The target was the Trm112p-like protein from Entamoeba.

Target sequence: MKLFTHNLLICTKRQCGINSFPLKITAEKVEKVTTPLDADFLISLVESERLNWNGLVTSAANIGLAVPPTLPEDWKTNQQFLQALWDVVMDCQVIEGELICPVCGRHYPIHNGIPNMLLSEQEF

Starting nanobody (VHH) sequence, numbered sequentially along the chain: QLQLVESGGGLVQAGGSMRLSCAASRNIIDLLMGWHRQAPGKQRELVAKIYLEATNYADSVKGRFTISRDNTKNTVYLQMNSLKVEDTAVYYCAARDLFLRKIYWGQGTQVTVSS

Predicted complex (target, then binder):
């Protein structure tokens, strides 16, 4: 599971809603999977606010990584910053562990880097 | 608002294959997407659902149907293989917004499986 993916997740129980964000990460296995930086994509994520920054700061801390609480000035032209952000958001992956809803306490397993958010529930 | 438009339905012989598409009017990456069906005289039933990389299927379609999505095209697919006469129904695309607690429905596409 990439931290980008985690940033999109909330609890699937109908009662929890937005207050379940961010889900707590308990990481048992984390791997770095190096990929080429796509700066235009990363800039578009941050500018469109599809990447919740406070959620990212929290989720990175859950797995022992640090993200600045606010975006640095001139961040779009800072290639070292963009590379560091890419390494955290895209290249750091939780392979084994779980996600825990802070509202209801539901556990969602992570196996082979995939969080199972659609457990045995047959309802939509 | 979210608009969902299904396509790819029609007539197919039993044992055949068909692929349904659902085009969304906006990005679907954060939505729980699903396919439902309604056969004549029956209630609408969930066929398959997808949320990010996680999928789930009705028992009657496991191993025959595959749900997938292309976030760059805002599109969800249902690949239907080894079709049976019992699969004859109107198939509906659905989206659940977990933050807004809102469900959106397409207009449906007819799938008819002939023997």
């Amino acid at each position: 599971m990439k931290l980008f993916t985690h940033n999109l997740l909330i609890c699937t129980k109908r009662q929890c809603g937005i207050n379940s964000f961010p889900l707590k990460i308990t990481a048992e296995k984390v791997e770095k999977v190096t990929t080429p930086l796509d700066a235009d994509f990363l800039i578009s994520l941050v500018e469109s606010e599809r990447l919740n920054w406070n959620g990212l700061v929290t989720s990175a801390a859950n797995i022992g990584l640090a993200v600045p609480p606010t975006l640095p000035e001139d961040w779009k032209t800072n290639q070292q910053f963009l590379q560091a952000l890419w390494d955290v958001v895209m290249d750091c992956q939780v392979i084994e562990g779980e996600l825990i809803c802070p509202v209801c306490g539901r556990h969602y397993p992570i196996h082979n880097g995939i969080p199972n958010m659609l457990l045995s529930e047959q309802e939509f | 608002q979210l608009q969902l438009v299904e396509s790819g339905g029609g007539l197919v012989q039993a044992g055949g294959s068909m692929r349904l598409s659902c085009a969304a009017s906006r990005n679907i990456i954060d939505l729980l997407m699903g396919w439902h069906r309604q056969a004549p005289g029956k209630q609408r039933e969930l066929v398959a659902k997808i949320y990010l990389e996680a999928t789930n299927y009705a028992d009657s379609v496991k191993g025959r149907f595959t749900i997938s999505r292309d976030n760059t095209k805002n599109t969800v697919y249902l690949q239907m293989n080894s079709l049976k006469v019992e699969d004859t129904a109107v198939y509906y695309c659905a989206a659940r917004d977990l933050f807004l607690r809102k469900i959106y429905w397409g207009q449906g596409t007819q799938v008819t499986v002939s023997s």

All structures and binding effects described here were computed, and none was measured.

## Mutant 1: I29F

The binder's I29, in CDR1, was replaced with phenylalanine. Its contacts were unknown because the starting design, which served as the current lead, could not be placed reliably on the target. Predicted affinity was essentially unchanged, and the replacement was not kept. The mutant's placement was also uncertain, so the larger, aromatic side chain could not be assigned a role.

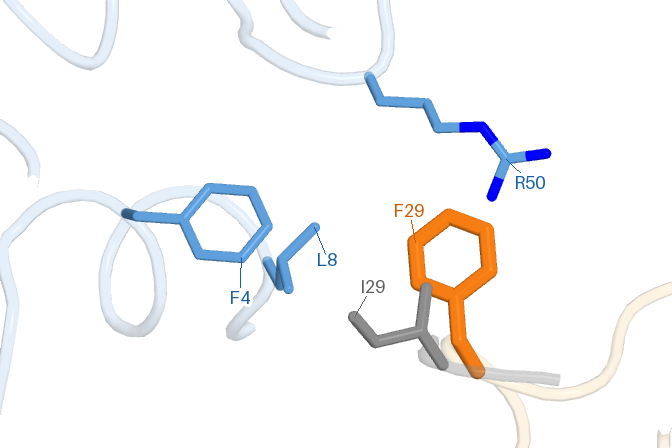
I29F with target residues F4, L8 and R50, showing the old side chain in gray, the new one in orange and the target's residues in blue. Throughout, dashed lines are the polar contacts of just the one model drawn; only those that persist from model to model count as bonds in the text.

## Mutant 2: N56S

In CDR2, the binder's N56, which had no established target partner, was shortened to serine. The mutant underperformed the current lead in silico and was dropped. Neither design had a dependable binding orientation, so contacts could not explain the difference.

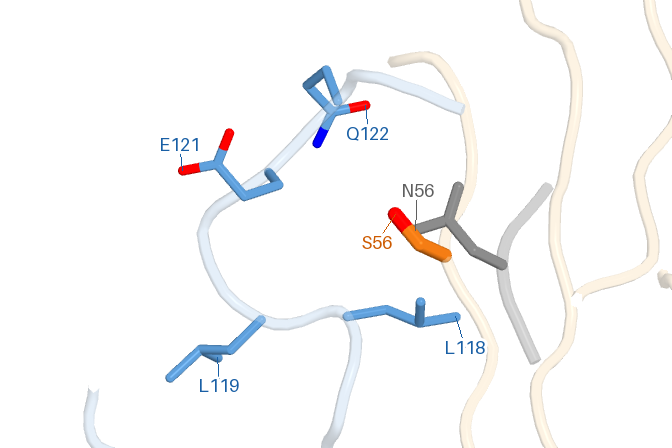
N56S with target residues L118, L119, E121 and Q122.

## Mutant 3: A54E

Glutamate added length and a negative charge at the binder's A54, a CDR2 residue whose contacts were undefined. The replacement was predicted to be harmless but offered no gain, and alanine was retained. The complex remained unresolved, with no evidence of a partner for the new carboxylate.

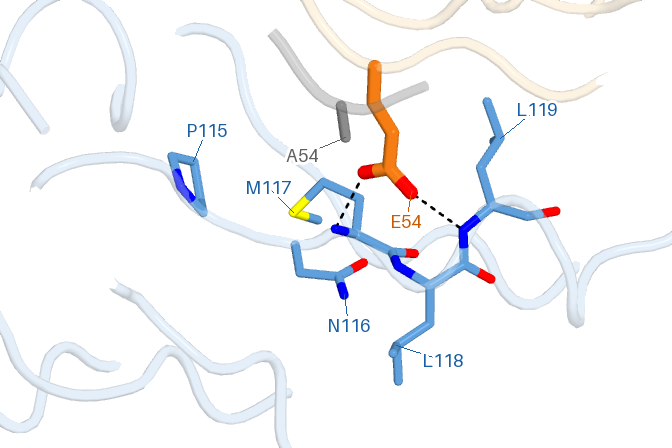
A54E with the target segment from P115 to L119.

## Mutant 4: T55M

The binder's T55 in CDR2, also without assignable contacts, was replaced with the longer, nonpolar methionine. The mutant performed about as well as the current lead in silico and was not adopted. It still lacked a well-defined position on the target.

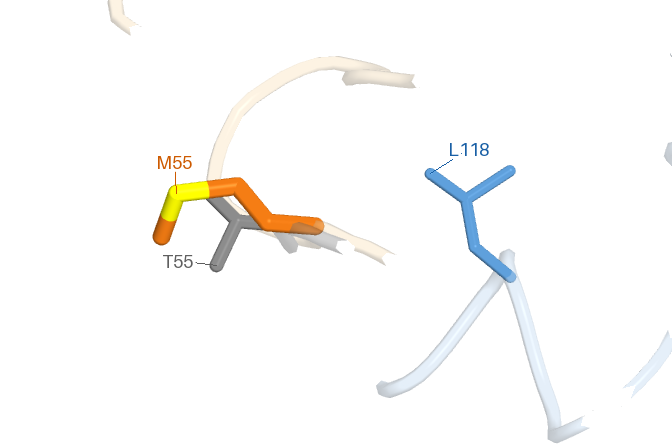
T55M with target residue L118.

## Mutant 5: T55V

The same binder threonine was changed to valine, which kept the branched shape but put a methyl group in place of the hydroxyl. Predicted affinity stayed about level, and the starting design remained the current lead. No reliable complex emerged. Together with T55M, this suggested that making position 55 more hydrophobic was not enough to establish an interface.

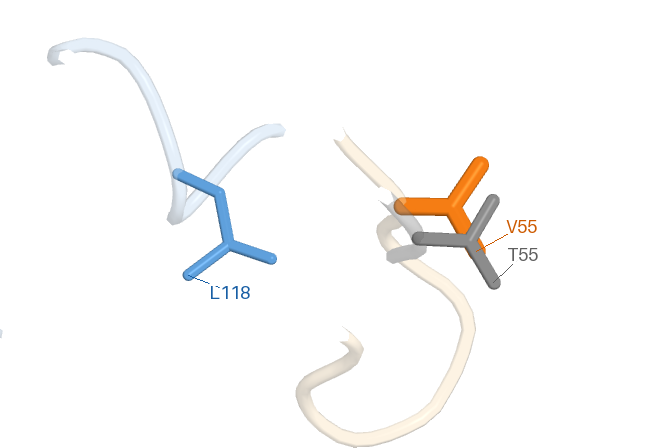
T55V with target residue L118.

## Mutant 6: L98F

In CDR3, phenylalanine replaced the binder's L98, whose contacts could not be determined in the starting design. The replacement was predicted to be helpful, and this mutant became the current lead. The nanobody now adopted a credible modelled orientation, with F98 resting against target I10 and T12. The broad, rigid ring probably covered the nonpolar parts of these loop residues better than leucine could.

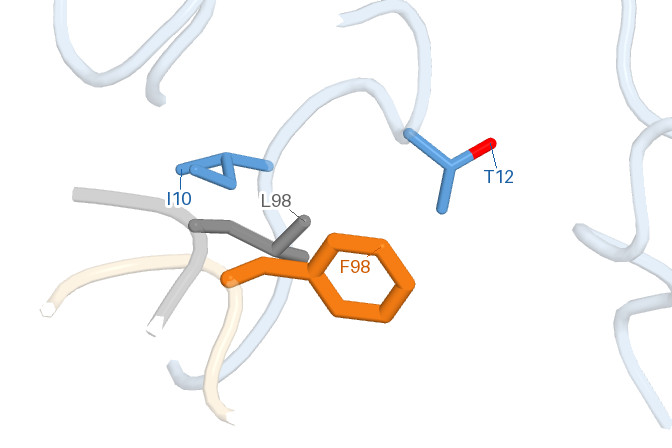
L98F with target residues I10 and T12.

## Mutant 7: E53H

In the current lead, now carrying L98F, the binder's E53 in CDR2 lay against target I114. It was replaced with histidine. Predicted affinity decreased sharply, and glutamate was kept. The mutant could no longer be positioned with confidence. A largely neutral ring may have been a poor substitute for the flexible, charged glutamate, although the I114 contact alone did not account for so large a loss.

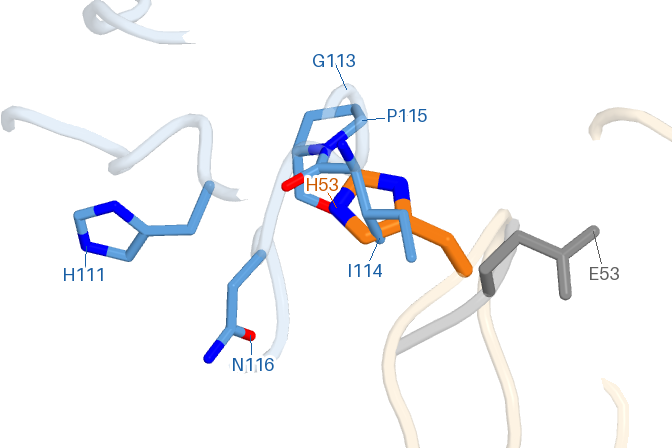
E53H laid onto the earlier design's pose, with target residues H111, G113, I114, P115 and N116.

## Mutant 8: L32D

The binder's L32 in CDR1, which contacted the target's C-terminal residue F124, was changed to aspartate. This was predicted to be very harmful and was rejected. The defined binding mode disappeared. Aspartate likely removed nonpolar surface from beside the target's phenyl ring and introduced a charge that was costly to bury there.

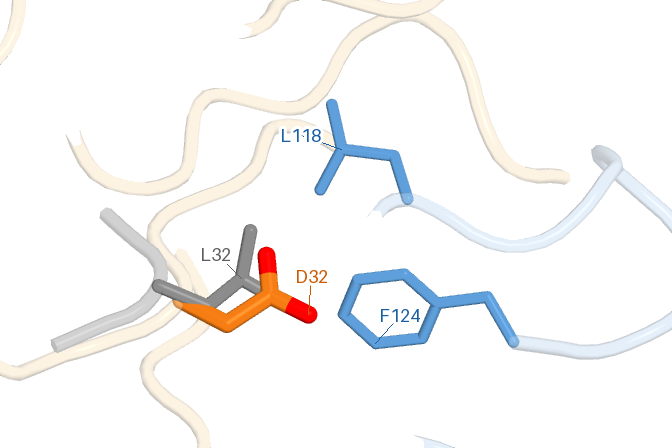
L32D with target residues L118 and F124.

## Mutant 9: E53W

Tryptophan was introduced at the binder's E53, the CDR2 neighbor of target I114. The mutant underperformed in silico, though by less than E53H, and the current lead stood. Its placement was unreliable. Because the larger ring cost less than the smaller one, bulk alone was an unlikely cause. Both replacements may have suffered from losing glutamate's charge or flexibility, with tryptophan's nonpolar surface offering some compensation.

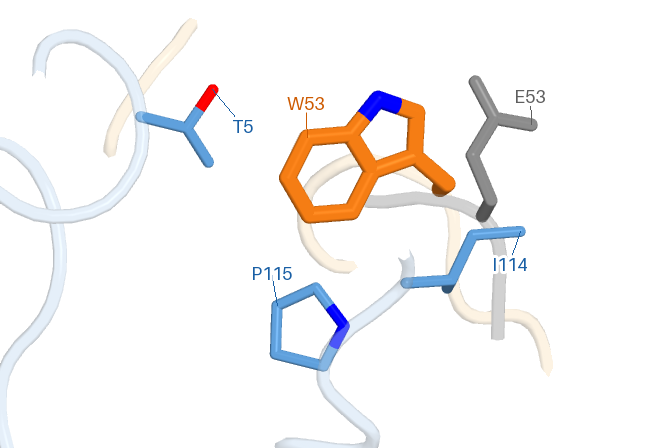
E53W with target residues T5, I114 and P115.

## Mutant 10: R96P

The binder's R96 in CDR3 lay against target F124 and hydrogen-bonded to its backbone, while sitting near the like charge of target R14. It was replaced with proline. Predicted affinity decreased greatly, so arginine stayed. No trustworthy complex was obtained. Any relief of charge repulsion was apparently outweighed by losing the F124 interactions, and proline may also have distorted the base of the loop.

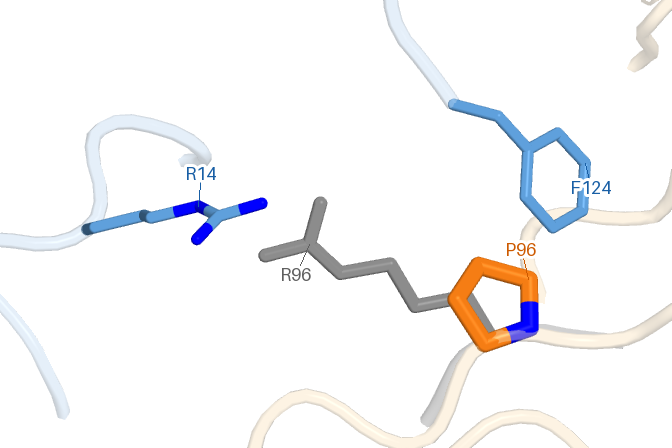
R96P superimposed on the earlier design's pose, with target residues R14 and F124.

## Mutant 11: A94V

At the start of CDR3, the binder's A94 touched target F124 and was enlarged to valine. The replacement was predicted to be harmless, but without a clear advantage it was not carried forward.

V94 kept the F124 contact, and the surrounding interface shifted. Target E123 gained a contact with binder L32 and a backbone hydrogen bond from binder R96, while binder K49 exchanged its hydrogen bond to the E123 backbone for a salt bridge with that residue. Target E121 lost its contact with binder N56 and was no longer close to the like charge of binder D59. These gains and losses appeared roughly to cancel.

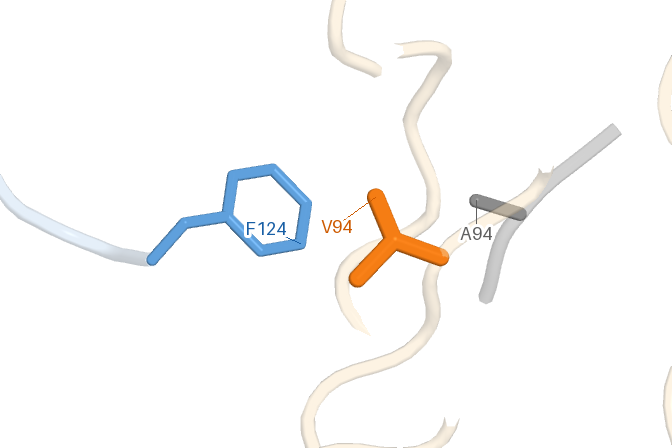
A94V with target residue F124.

## Mutant 12: K49V

The binder's K49 in CDR2 contacted target L118, E121 and F124 and formed hydrogen bonds to the backbone of target S120 and E123. Valine was put in its place. The mutant underperformed by a wide margin in silico and was discarded. Its orientation on the target was uncertain. Valine had neither lysine's reach nor its amino group, both of which probably helped hold the target's C-terminal tail.

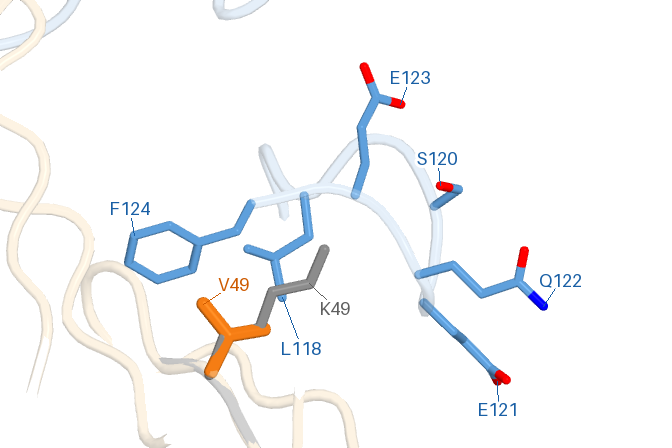
K49V laid onto the earlier design's pose, with target residues L118 and S120 through F124.

## Mutant 13: F98N

The binder's F98, the CDR3 ring lying on target I10 and T12, was changed to asparagine. Predicted affinity decreased, and phenylalanine was retained. As with leucine at this position, the nanobody had no well-supported placement. Since neither an aliphatic side chain nor a small polar one matched phenylalanine, this target patch appeared to favor a broad aromatic surface.

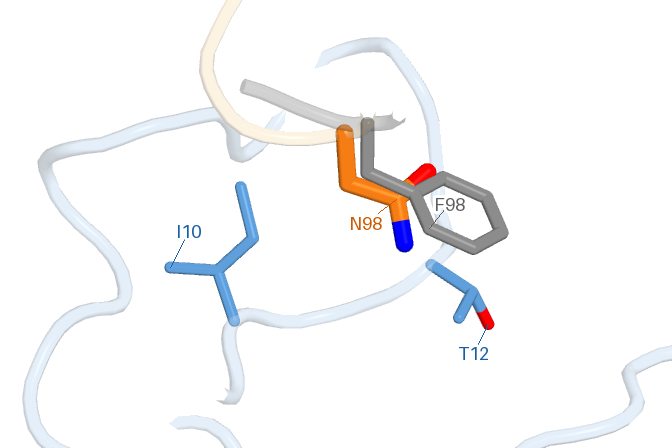
F98N with target residues I10 and T12.

## Mutant 14: L32Y

Tyrosine replaced the binder's L32, the CDR1 contact for target F124. The change was predicted to be strongly harmful and was not kept. No new contacts could be assigned reliably. The larger ring may have crowded F124 or buried its hydroxyl without a partner. Taken with L32D, the result pointed to a need for both moderate size and nonpolar character.

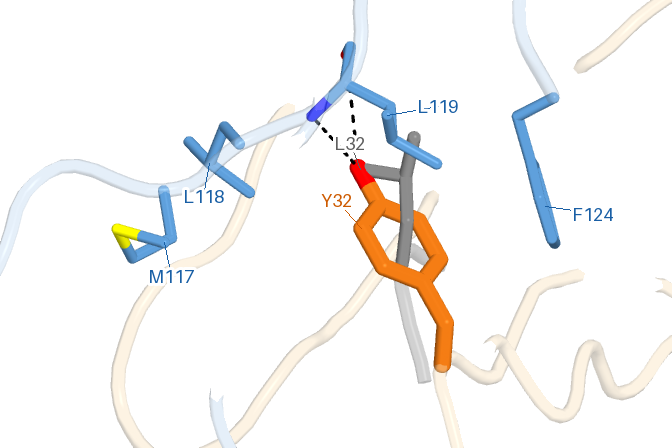
L32Y with target residues M117, L118, L119 and F124.

## Mutant 15: N56Y

In the current lead, the binder's N56 in CDR2 sat against target L118 and E121. It was replaced with tyrosine. The mutant underperformed in silico and was set aside. The modelled complex became doubtful, possibly because the bulky ring fitted this partly nonpolar, partly charged stretch of the tail less well than a compact amide.

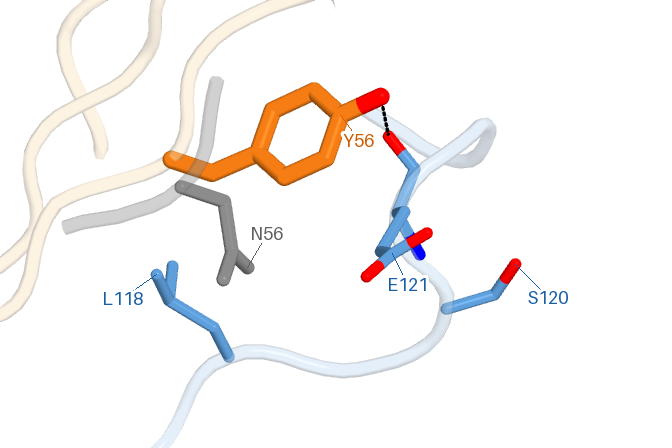
N56Y with target residues L118, S120 and E121.

## Mutant 16: A94Y

The binder's A94, adjoining target F124 at the base of CDR3, was changed to tyrosine. Predicted affinity decreased steeply, and alanine remained in the current lead. The mutant had no convincing binding mode. Valine had been tolerated here, so the site seemed to allow modest growth, whereas tyrosine probably occupied space needed by the target's ring.

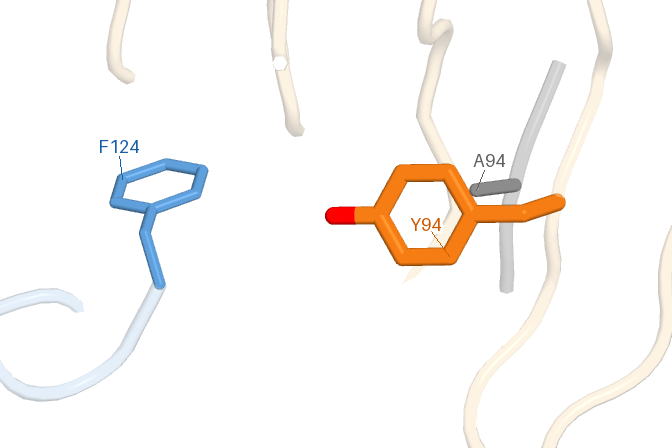
A94Y with target residue F124.

## Mutant 17: A95R

The binder's A95 in CDR3 made only glancing contact with target F124 and was replaced with arginine. This was predicted to be highly harmful, and the mutant was dropped. Its position on the target could not be established. The marginal original contact did not explain the loss, but a long, charged side chain may have disturbed the loop between binder A94 and R96, both of which engaged F124.

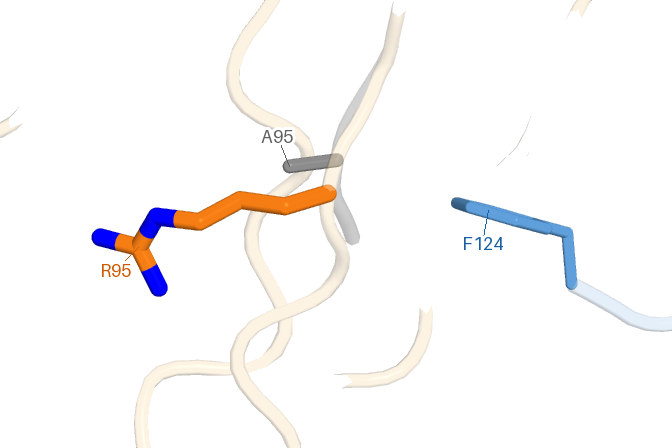
A95R with target residue F124.

## Mutant 18: N56I

Isoleucine was introduced at the binder's N56, which bordered target L118 and E121. The mutant underperformed severely in silico, leaving the current lead unchanged. It gave no dependable interface. Serine, tyrosine and isoleucine had all fared worse than asparagine despite their different sizes, although serine was tested in the starting design. The amide's particular shape and polarity therefore seemed to matter, with a branched, nonpolar side chain especially ill suited.

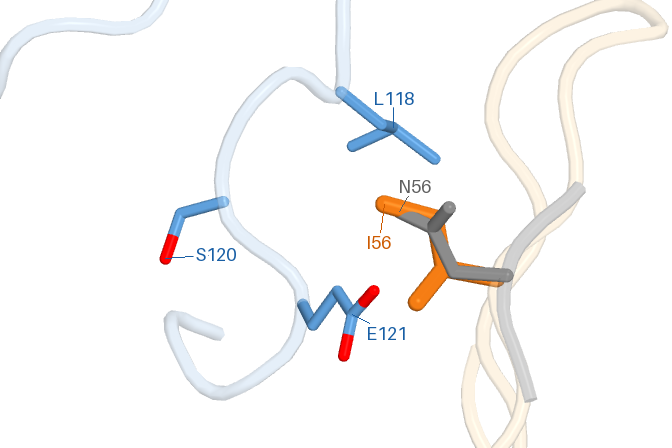
N56I with target residues L118, S120 and E121.

## Mutant 19: F99R

The binder's F99 in CDR3 made nonpolar contacts with target L8, I10 and I18. It was replaced with arginine. Predicted affinity increased greatly, and the mutant became the current lead. R99 stayed against target I10 and formed a hydrogen bond to the backbone of target L8, while the I18 contact was lost. Arginine's aliphatic stem likely preserved some of the packing, while its guanidinium group satisfied a backbone carbonyl near the end of a target helix, which phenylalanine could not do.

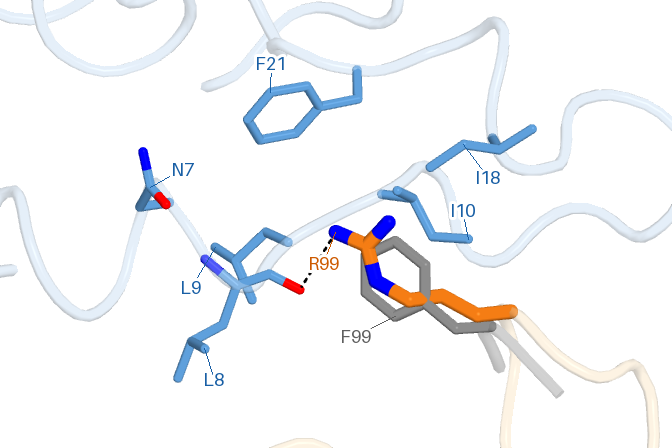
F99R with target residues N7, L8, L9, I10, I18 and F21.

## Final design

The best design overall was L98F/F99R. It far outperformed the starting nanobody in silico, although its interface was predicted with only moderate confidence.

Final sequence: QLQLVESGGGLVQAGGSMRLSCAASRNIIDLLMGWHRQAPGKQRELVAKIYLEATNYADSVKGRFTISRDNTKNTVYLQMNSLKVEDTAVYYCAARDFRLRKIYWGQGTQVTVSS

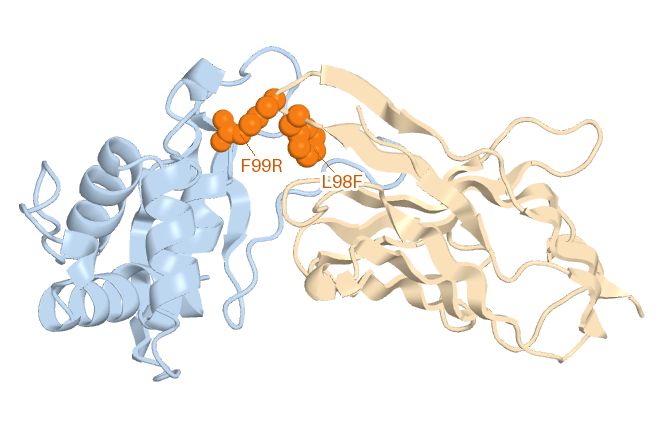
The whole final complex, with the target in pale blue, the binder in pale orange and the L98F/F99R side chains as orange spheres.

## What the predictions favored

The predictions favored a binder that engaged both the target's L8 to R14 segment and its C-terminal tail. Both gains arose where CDR3 met the first region. An aromatic ring at binder position 98 suited target I10 and T12. At position 99, arginine, able both to lie along target I10 and to donate a hydrogen bond to the L8 backbone, was preferred over phenylalanine despite the hydrophobic surroundings.

At the tail, target F124 was surrounded by binder L32, H36, K49, A94, R96 and I103. The favored side chains were a medium-sized nonpolar one at position 32, a small one such as alanine or valine at 94, and long, basic ones that could reach the target backbone at 49 and 96. Alanine at 95, glutamate at 53 and asparagine at 56 also did better than the alternatives tried. In the final model, binder Y51 contacted target T12, M117 and L118, binder L52 contacted target T5, L9 and P115, and binder K62 formed a salt bridge with target E121. Like H36 and I103, these binder residues were never varied, so their importance remained untested.

The predictions argued against a negative charge or a bulky ring at binder position 32, a large ring at 94, arginine at 95, proline at 96 and a short nonpolar residue at 49. They also disfavored rings at 53, loss of the amide at 56 and a small polar residue at 98. Replacements at 29, 54 and 55 made little difference, but they were tested only before a reliable binding mode had emerged and did not show that those positions were free to vary in the final interface.